Engineer: The target is deoxynucleotide monophosphate kinase, with this sequence: MIIGLTGKARSGKDTVAAHLQEAYKFHHYWFSKPMKDACRSMFGWGDEHLYGELKEEVDQRYGISPRVALQTLGTEWGRNTINSDLWILRAQKEIEQHENIVISDCRFDNEAAAVISSGGIVIEIVRQDINQVAAHSSESGISSSLINYQIENNGTLPELYRSVDKFLIDAIAA

The starting design is a 65-residue minibinder: SRNLSGLSPSARRAALRRGRRRRQARRDVVEKYSEEIKAGTLTEEEDPSIVQEAFAAGDRAAALQ

The predicted pose of the binder on its target:
């Protein structure tokens, strides 16, 4: 089973991916993973630089922040110099290697389309604050026609897990 | 797997048969619990158990040839 997750920052995408991984042994992948792994090797950076609080800070050793290094590797080199589909092709290779995979950072139409073309399902995680107007589903730039399922994360963690489990029952039955 | 490129015709057919058996075994588990699911009993412990049983049945069916 192939699942792509989309949604705003802090919508609960990583929480849903963790549930799939922990309860159902899904392989967890993300489109930025190969860039993070490459920068780990090239710069000797740890998780605090690549995923954590130091990501935005200039590393004085190199004169560059982890964010800028990752953006330059991913965009200027990867997409613009090597292949505009480079990271899609890399993710498709990961998909073929795992029976059950969740890709937690579908942000663009081509990423969502790649999940769907591989026989996967794209889920939008929607979280609404009680003090805010409803967030539009297209903030990340994904067309609503590429979103196959929606899960609302407006309650407790157990409620979110139940919504994921009901999705899996529906997907198995289809 | 979803991408079967690079497999021989016989290996591709075997992979497709495994995939069909896996999916059917998963569906059979969900069908076994269809009344409880439709009733919306919302027994939150049963939903994870049904899914885990379905995946386990799928894996066993795929391993049988």
């Amino acid at each position: 089973m192939i699942i792509g997750l989309t949604g705003k920052a802090r919508s609960g995408k990583d929480t849903v991916a963790a549930h799939l991984q922990e309860a159902y042994k899904f392989h967890h992948y993300w489109f930025s993973k190969p860039m993070k792994d490459a920068c780990r090797s090239m710069f000797g950076w740890g998780d605090e630089h690549l995923y954590g609080e130091l990501k935005e800070e200039v590393d004085q050793r190199y004169g560059i922040s982890p964010r800028v290094a990752l953006q330059t590797l991913g965009t200027e080199w990867g997409r613009n110099t090597i292949n505009s589909d480079l990271w899609i092709l890399r993710a498709q290779k990961e998909i073929e290697q795992h029976e059950n995979i969740v890709i937690s950072d579908c942000r663009f139409d081509n990423e969502a389309a790649a999940v769907i073309s591989s026989g996967g399902i794209v889920i939008e995680i929607v979280r609404q604050d009680i003090n805010q107007v409803a967030a539009h589903s297209s903030e990340s730039g994904i067309s609503s026609s590429l979103i196959n399922y929606q899960i609302e994360n407006n309650g407790t963690l157990p409620e979110l897990y139940r919504s994921v489990d009901k999705f899996l029952i529906d997907a198995i039955a289809a | 797997s979803r991408n079967l490129s690079g497999l021989s015709p016989s290996a591709r057919r075997a992979a497709l048969r495994r995939g069909r058996r896996r999916r059917q075994a998963r569906r059979d588990v969900v069908e076994k619990y269809s009344e409880e699911i439709k009733a919306g009993t919302l027994t939150e412990e049963e939903d994870p158990s049904i899914v885990q049983e379905a995946f386990a049945a799928g894996d066993r069916a795929a391993a049988l040839q």

How does it sit?

Analyst: Its second helix lays Val51 and Phe55 on a hydrophobic patch formed by the target's Met1, Tyr24, Phe26, Leu168, Ile169 and Ile172, joined by Val30 and Ile37 from its first helix. On one side, binder Glu44 and Asp47 pair with target Arg162 and Lys166. On the other, binder Arg2 and Arg22 pair with target Glu99. All structures and binding effects here are computed, not measured, and may be mistaken.

Engineer: What does R26H do, in the binder's first helix?

Analyst: It is predicted to weaken binding greatly. Arg26 only grazes the target's Met1, Glu99, Asn100 and Ile172, yet with histidine no reliable pose emerges. Arginine's reach and positive charge near Glu99 may matter more than those light contacts suggest.

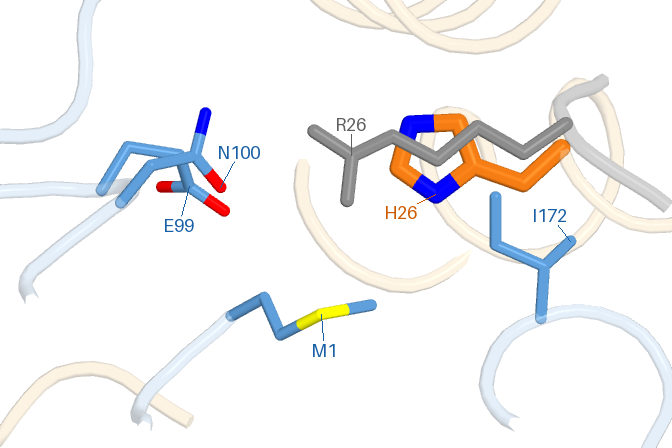
R26H near target Met1, Glu99, Asn100 and Ile172, with the old side chain gray, the new one orange and target residues blue. The close-ups each come from a single predicted structure, whose polar contacts are dashed; the text goes by what most predictions agree on, which may be fewer bonds.

Engineer: And A54V, in the second helix?

Analyst: That is expected to reduce affinity sharply. Ala54 just brushes target Ile172, and the valine variant has no dependable placement. A branched side chain may crowd this spot, and valine also suits helices less well than alanine.

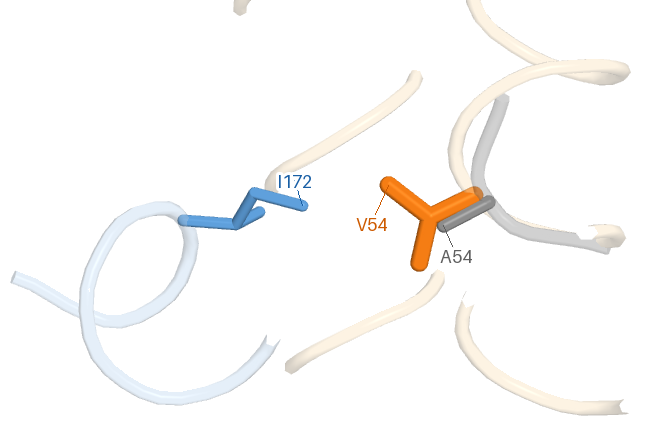
A54V beside target Ile172.

Engineer: What about V51A, in the same helix?

Analyst: It is predicted to be neutral. Valine rests on the target's Tyr24, Leu168 and Ile169; alanine keeps the first two and trades Ile169 for Asp165. Binder Ile50 now reaches Ile169 and Phe55 reaches Leu168, which may compensate, although Asn3 and Gln52 lose hydrogen bonds. The starting design remains the incumbent, the best so far.

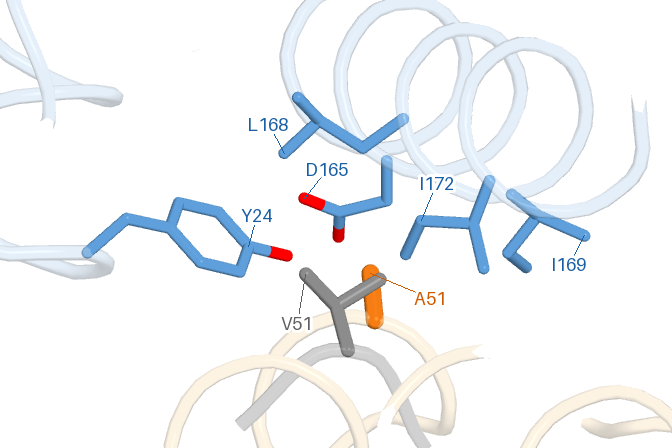
V51A among target Tyr24, Asp165, Leu168, Ile169 and Ile172.

Engineer: How does G6H fare, in the N-terminal loop?

Analyst: It is predicted to strengthen binding. Glycine makes no lasting contact, whereas histidine lies against target Glu96, taking over packing from binder Asn3. The ring probably supplies surface that glycine lacks, and may steady the loop. G6H joins the incumbent.

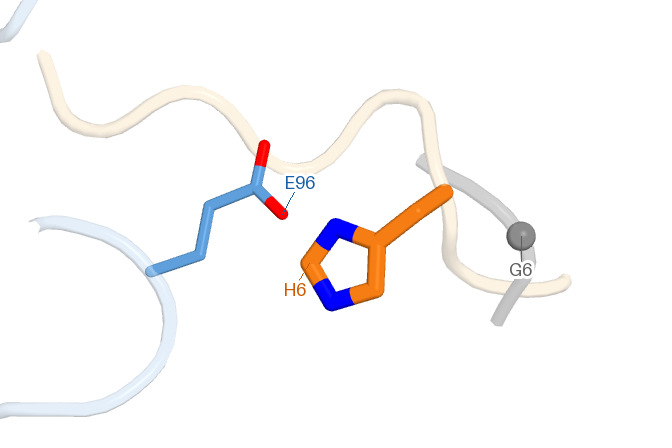
G6H beside target Glu96.

Engineer: What happens with E44P, at the start of the second helix?

Analyst: The variant outperforms the incumbent in silico, so the proline is kept. Glu44's salt bridge to target Arg162 disappears, and Pro44 packs against Ile169 instead. Elsewhere in the binder, Glu45 moves against Arg162, Val30 replaces Ile37 on Ile169, and Arg26 gains a salt bridge to Glu99. Proline often fits a helix's first turn, and it may help by resettling the whole interface.

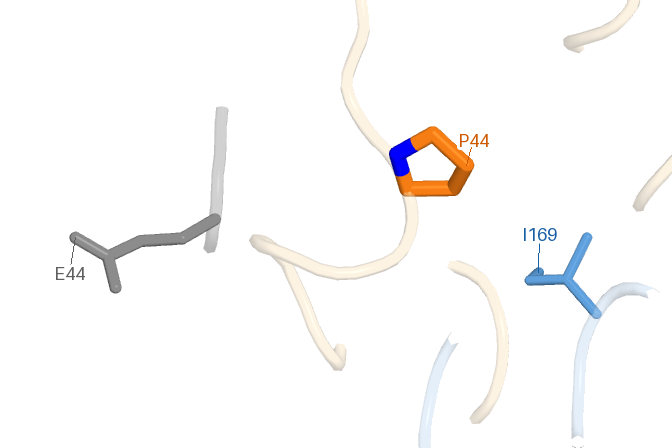
E44P near target Ile169, with the old binder superimposed on the new pose.

Engineer: How about the charge reversal R22E, in the first helix?

Analyst: That variant is predicted to bind more weakly. Arg22 packs against target Glu99 and forms a salt bridge with it, while glutamate puts two negative charges close together. Binder Arg26 loses its bridge to Glu99 too. Repulsion and lost pairing are the likely causes, despite extra packing by binder Phe55.

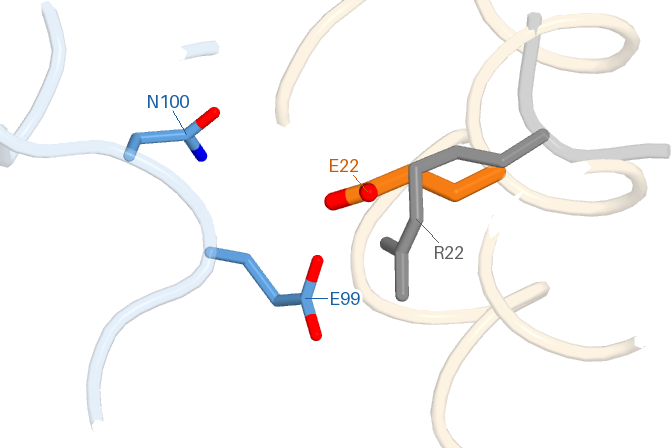
R22E near target Glu99 and Asn100.

Engineer: And R26F?

Analyst: It is predicted to be strongly deleterious. In the incumbent, Arg26 has a salt bridge to target Glu99 and a hydrogen bond to Asn100. Phenylalanine can make neither, and no credible pose results. Taken with the histidine result, this suggests that a ring cannot stand in for a long, positively charged side chain here.

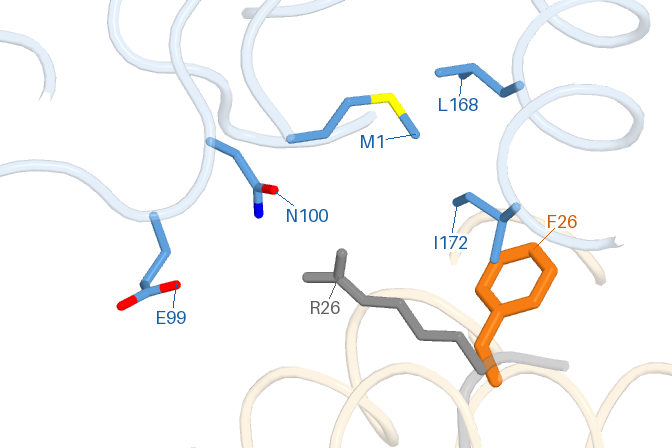
R26F among target Met1, Glu99, Asn100, Leu168 and Ile172.

Engineer: What does P48Q do, within the second helix?

Analyst: It is expected to enhance affinity substantially, and is carried forward. By this round Pro48 lies against target Tyr24, and glutamine does the same, so the local contact explains little. The changes are elsewhere: the backbone of binder Arg2 hydrogen-bonds to that of target Ser118, the backbone of binder Leu42 bonds to Arg162, and Pro44 displaces Glu45 on Arg162. Pro44 and Val30 leave Ile169. Removing a proline from inside the helix may let the binder seat better.

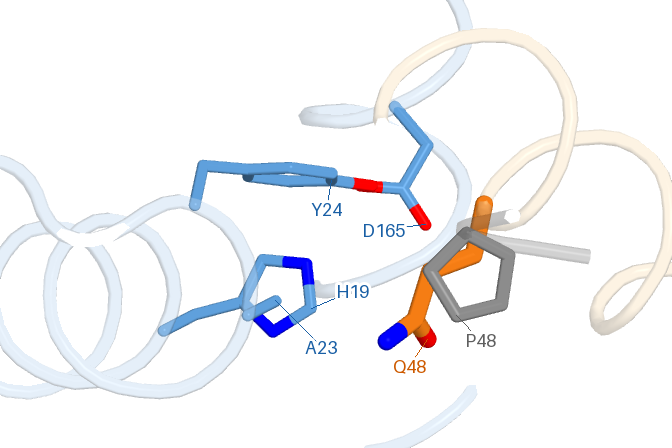
P48Q near target His19, Ala23, Tyr24 and Asp165.

Engineer: What if that position changes again, with Q48L?

Analyst: Predicted binding is about the same, and glutamine stays. Leucine gives up the packing on target Tyr24, only skimming it along with His19, Ala23 and Asp165. Since two such different side chains do equally well, the earlier gain plausibly comes from losing proline.

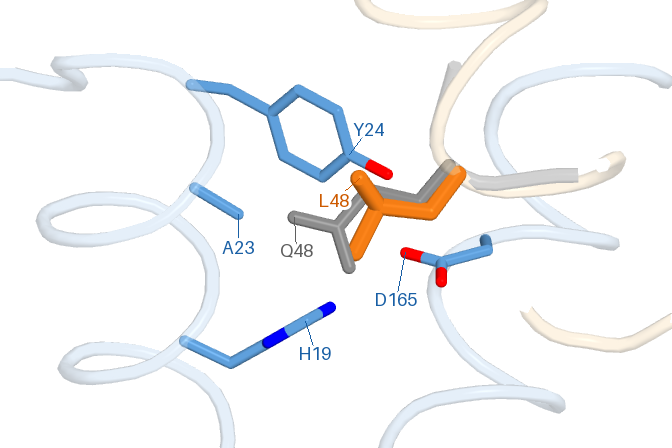
Q48L near target His19, Ala23, Tyr24 and Asp165.

Engineer: And T43V, in the loop before the second helix?

Analyst: It underperforms badly in silico. Thr43 hardly meets target Arg162, yet the valine variant cannot be placed with confidence, so the contacts offer no explanation. A threonine just before a helix often caps it through its hydroxyl, which valine lacks. The cost may therefore lie in the binder's own fold.

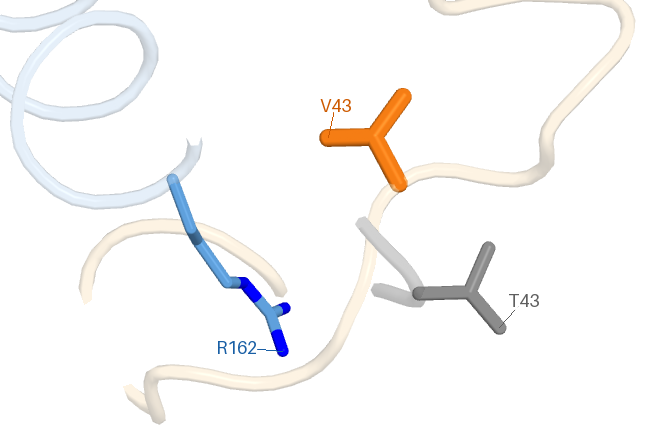
T43V near target Arg162, with the variant superimposed on the earlier design's pose.

Engineer: How does D47I compare, in the second helix?

Analyst: It is predicted to be neutral and is not adopted. Asp47 by now pairs with target Arg162 and packs on Ile169, while isoleucine makes only glancing contact with Asp165 and Ile169. The backbone bonds from binder Arg2 and Leu42 also go, as does Phe55's contact with Ile172, while Val30 regains Ile169. Those losses would suggest a decline, so the contacts do not account for the result.

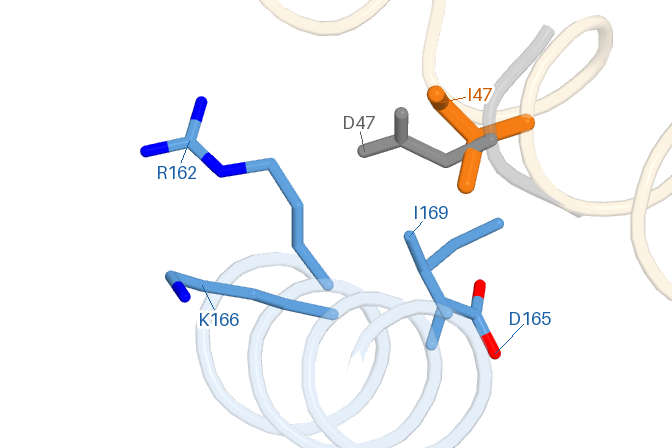
D47I near target Arg162, Asp165, Lys166 and Ile169.

Engineer: Back in the N-terminal loop, what about N3S?

Analyst: Expected affinity is essentially unchanged, so asparagine remains. Both residues sit at the fringe of target Glu96, and exchanging one small polar side chain for another seems to matter little there.

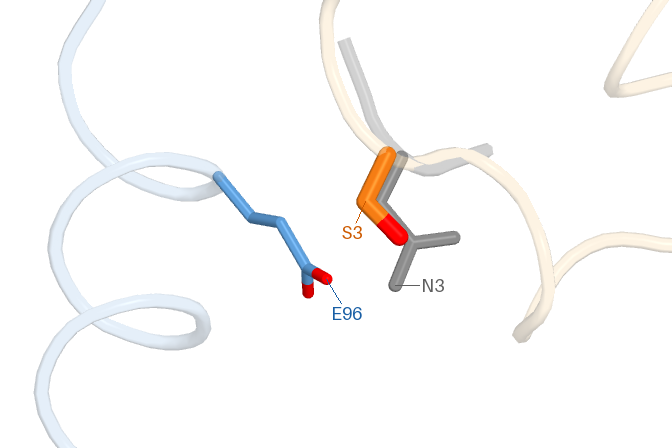
N3S beside target Glu96.

Engineer: And N3K?

Analyst: It performs on a par with the incumbent in silico and is not kept. Unlike asparagine, lysine packs on the target's Ile95 and Glu96, hydrogen-bonds to the His98 backbone and forms a salt bridge with Glu99. The binder's Ser1, Arg2 and His6 gain hydrogen bonds as well. But Arg2 loses its packing on Ile2 and its bonds to the Ile95 and His98 backbones, so lysine appears largely to take over its neighbor's role.

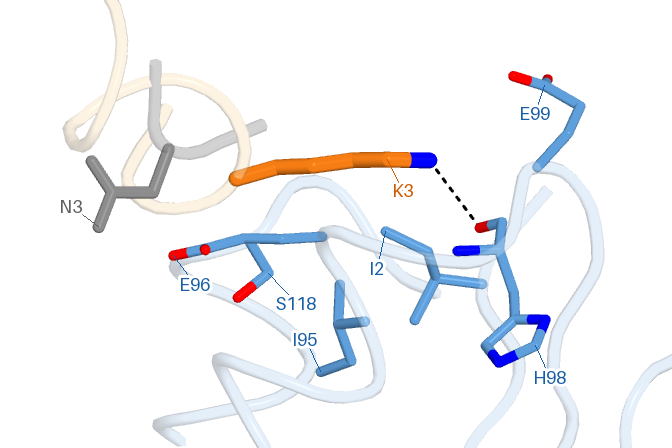
N3K among target Ile2, Ile95, Glu96, His98, Glu99 and Ser118.

Engineer: What does Q52R do, in the second helix?

Analyst: It is predicted to leave binding much as it is. Like glutamine, arginine donates a hydrogen bond to the backbone of target Ala23 and lies against Tyr24, so it probably does the same job. Binder Gln48 gains a hydrogen bond to Asp165 and Asp47 packs on Arg162, without evident benefit. The incumbent stands.

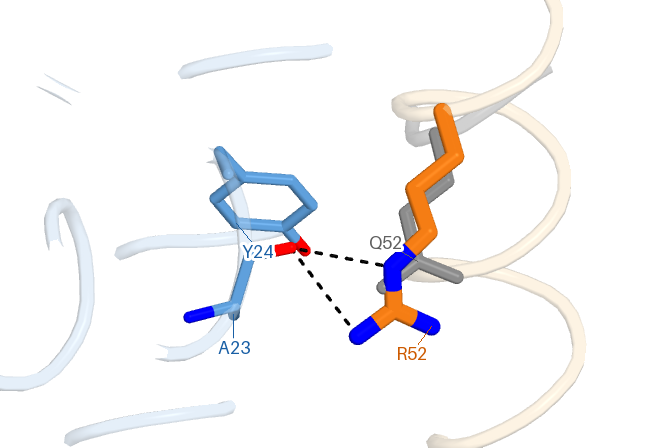
Q52R beside target Ala23 and Tyr24.

Engineer: And I37L, in the first helix?

Analyst: That substitution is predicted to be neutral, and isoleucine stays. Ile37 is back against target Ile169 in the incumbent, and leucine packs there too, while binder His6 slips off Glu96. Either hydrophobic shape apparently serves.

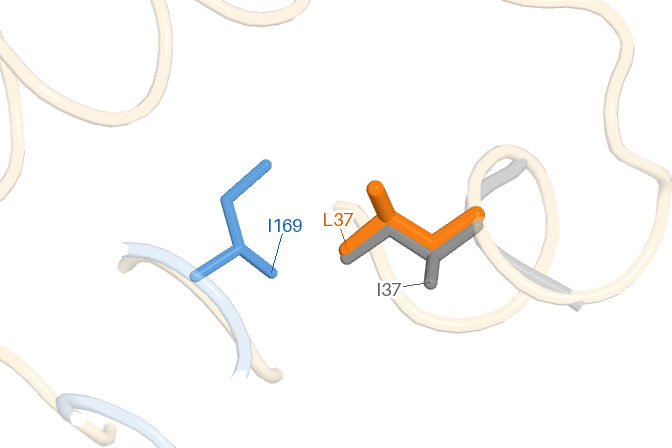
I37L beside target Ile169.

Engineer: How does A54V fare on the current incumbent?

Analyst: It is predicted to weaken binding, though less severely than on the starting design. Alanine now packs on target Ile172, and so does valine, but binder Phe55 loses that contact and Asp47 leaves Ile169. Binder Arg26, Val30 and Val51 pick up other contacts. The extra bulk may push neighbors off the patch, which would fit both rounds.

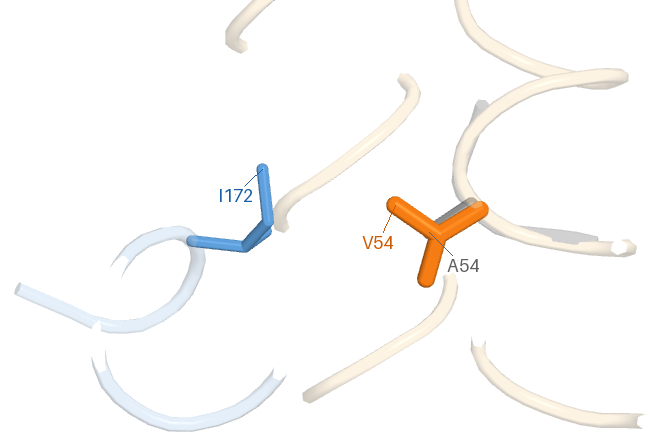
A54V against target Ile172.

Engineer: Which design comes out best overall?

Analyst: The one carrying G6H, E44P and P48Q. It is predicted to bind far more tightly than the start, with a confidently modelled interface. Its sequence is: SRNLSHLSPSARRAALRRGRRRRQARRDVVEKYSEEIKAGTLTPEEDQSIVQEAFAAGDRAAALQ

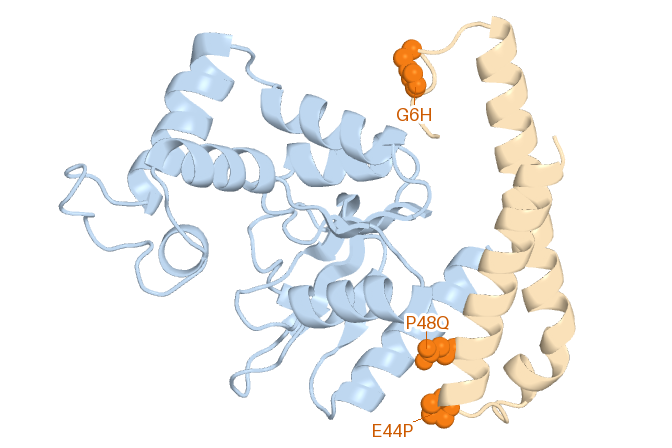
The final complex, with the target pale blue, the binder pale orange and the side chains that differ from the start as orange spheres.

Engineer: So what does this target want from a binder?

Analyst: The predictions favor hydrophobic cover for the target's patch around Tyr24, Ile169 and Ile172, supplied by binder Val30, Ile37, Val51 and Phe55, with a small alanine at 54. Position 51 tolerates alanine, and 37 tolerates leucine. Around target Glu99 they favor arginines at binder positions 22 and 26, with Arg2 bonding to nearby backbone and His6 resting on Glu96.

For the binder's second helix, they favor threonine just before it at 43, proline at 44 beside target Arg162, glutamine or leucine at 48, and a long hydrogen-bond donor at 52 for the backbone of target Ala23. Positions 3 and 47 look permissive. The choices they argue against are negative charge at 22, histidine or phenylalanine at 26, valine at 43 or 54, and proline at 48.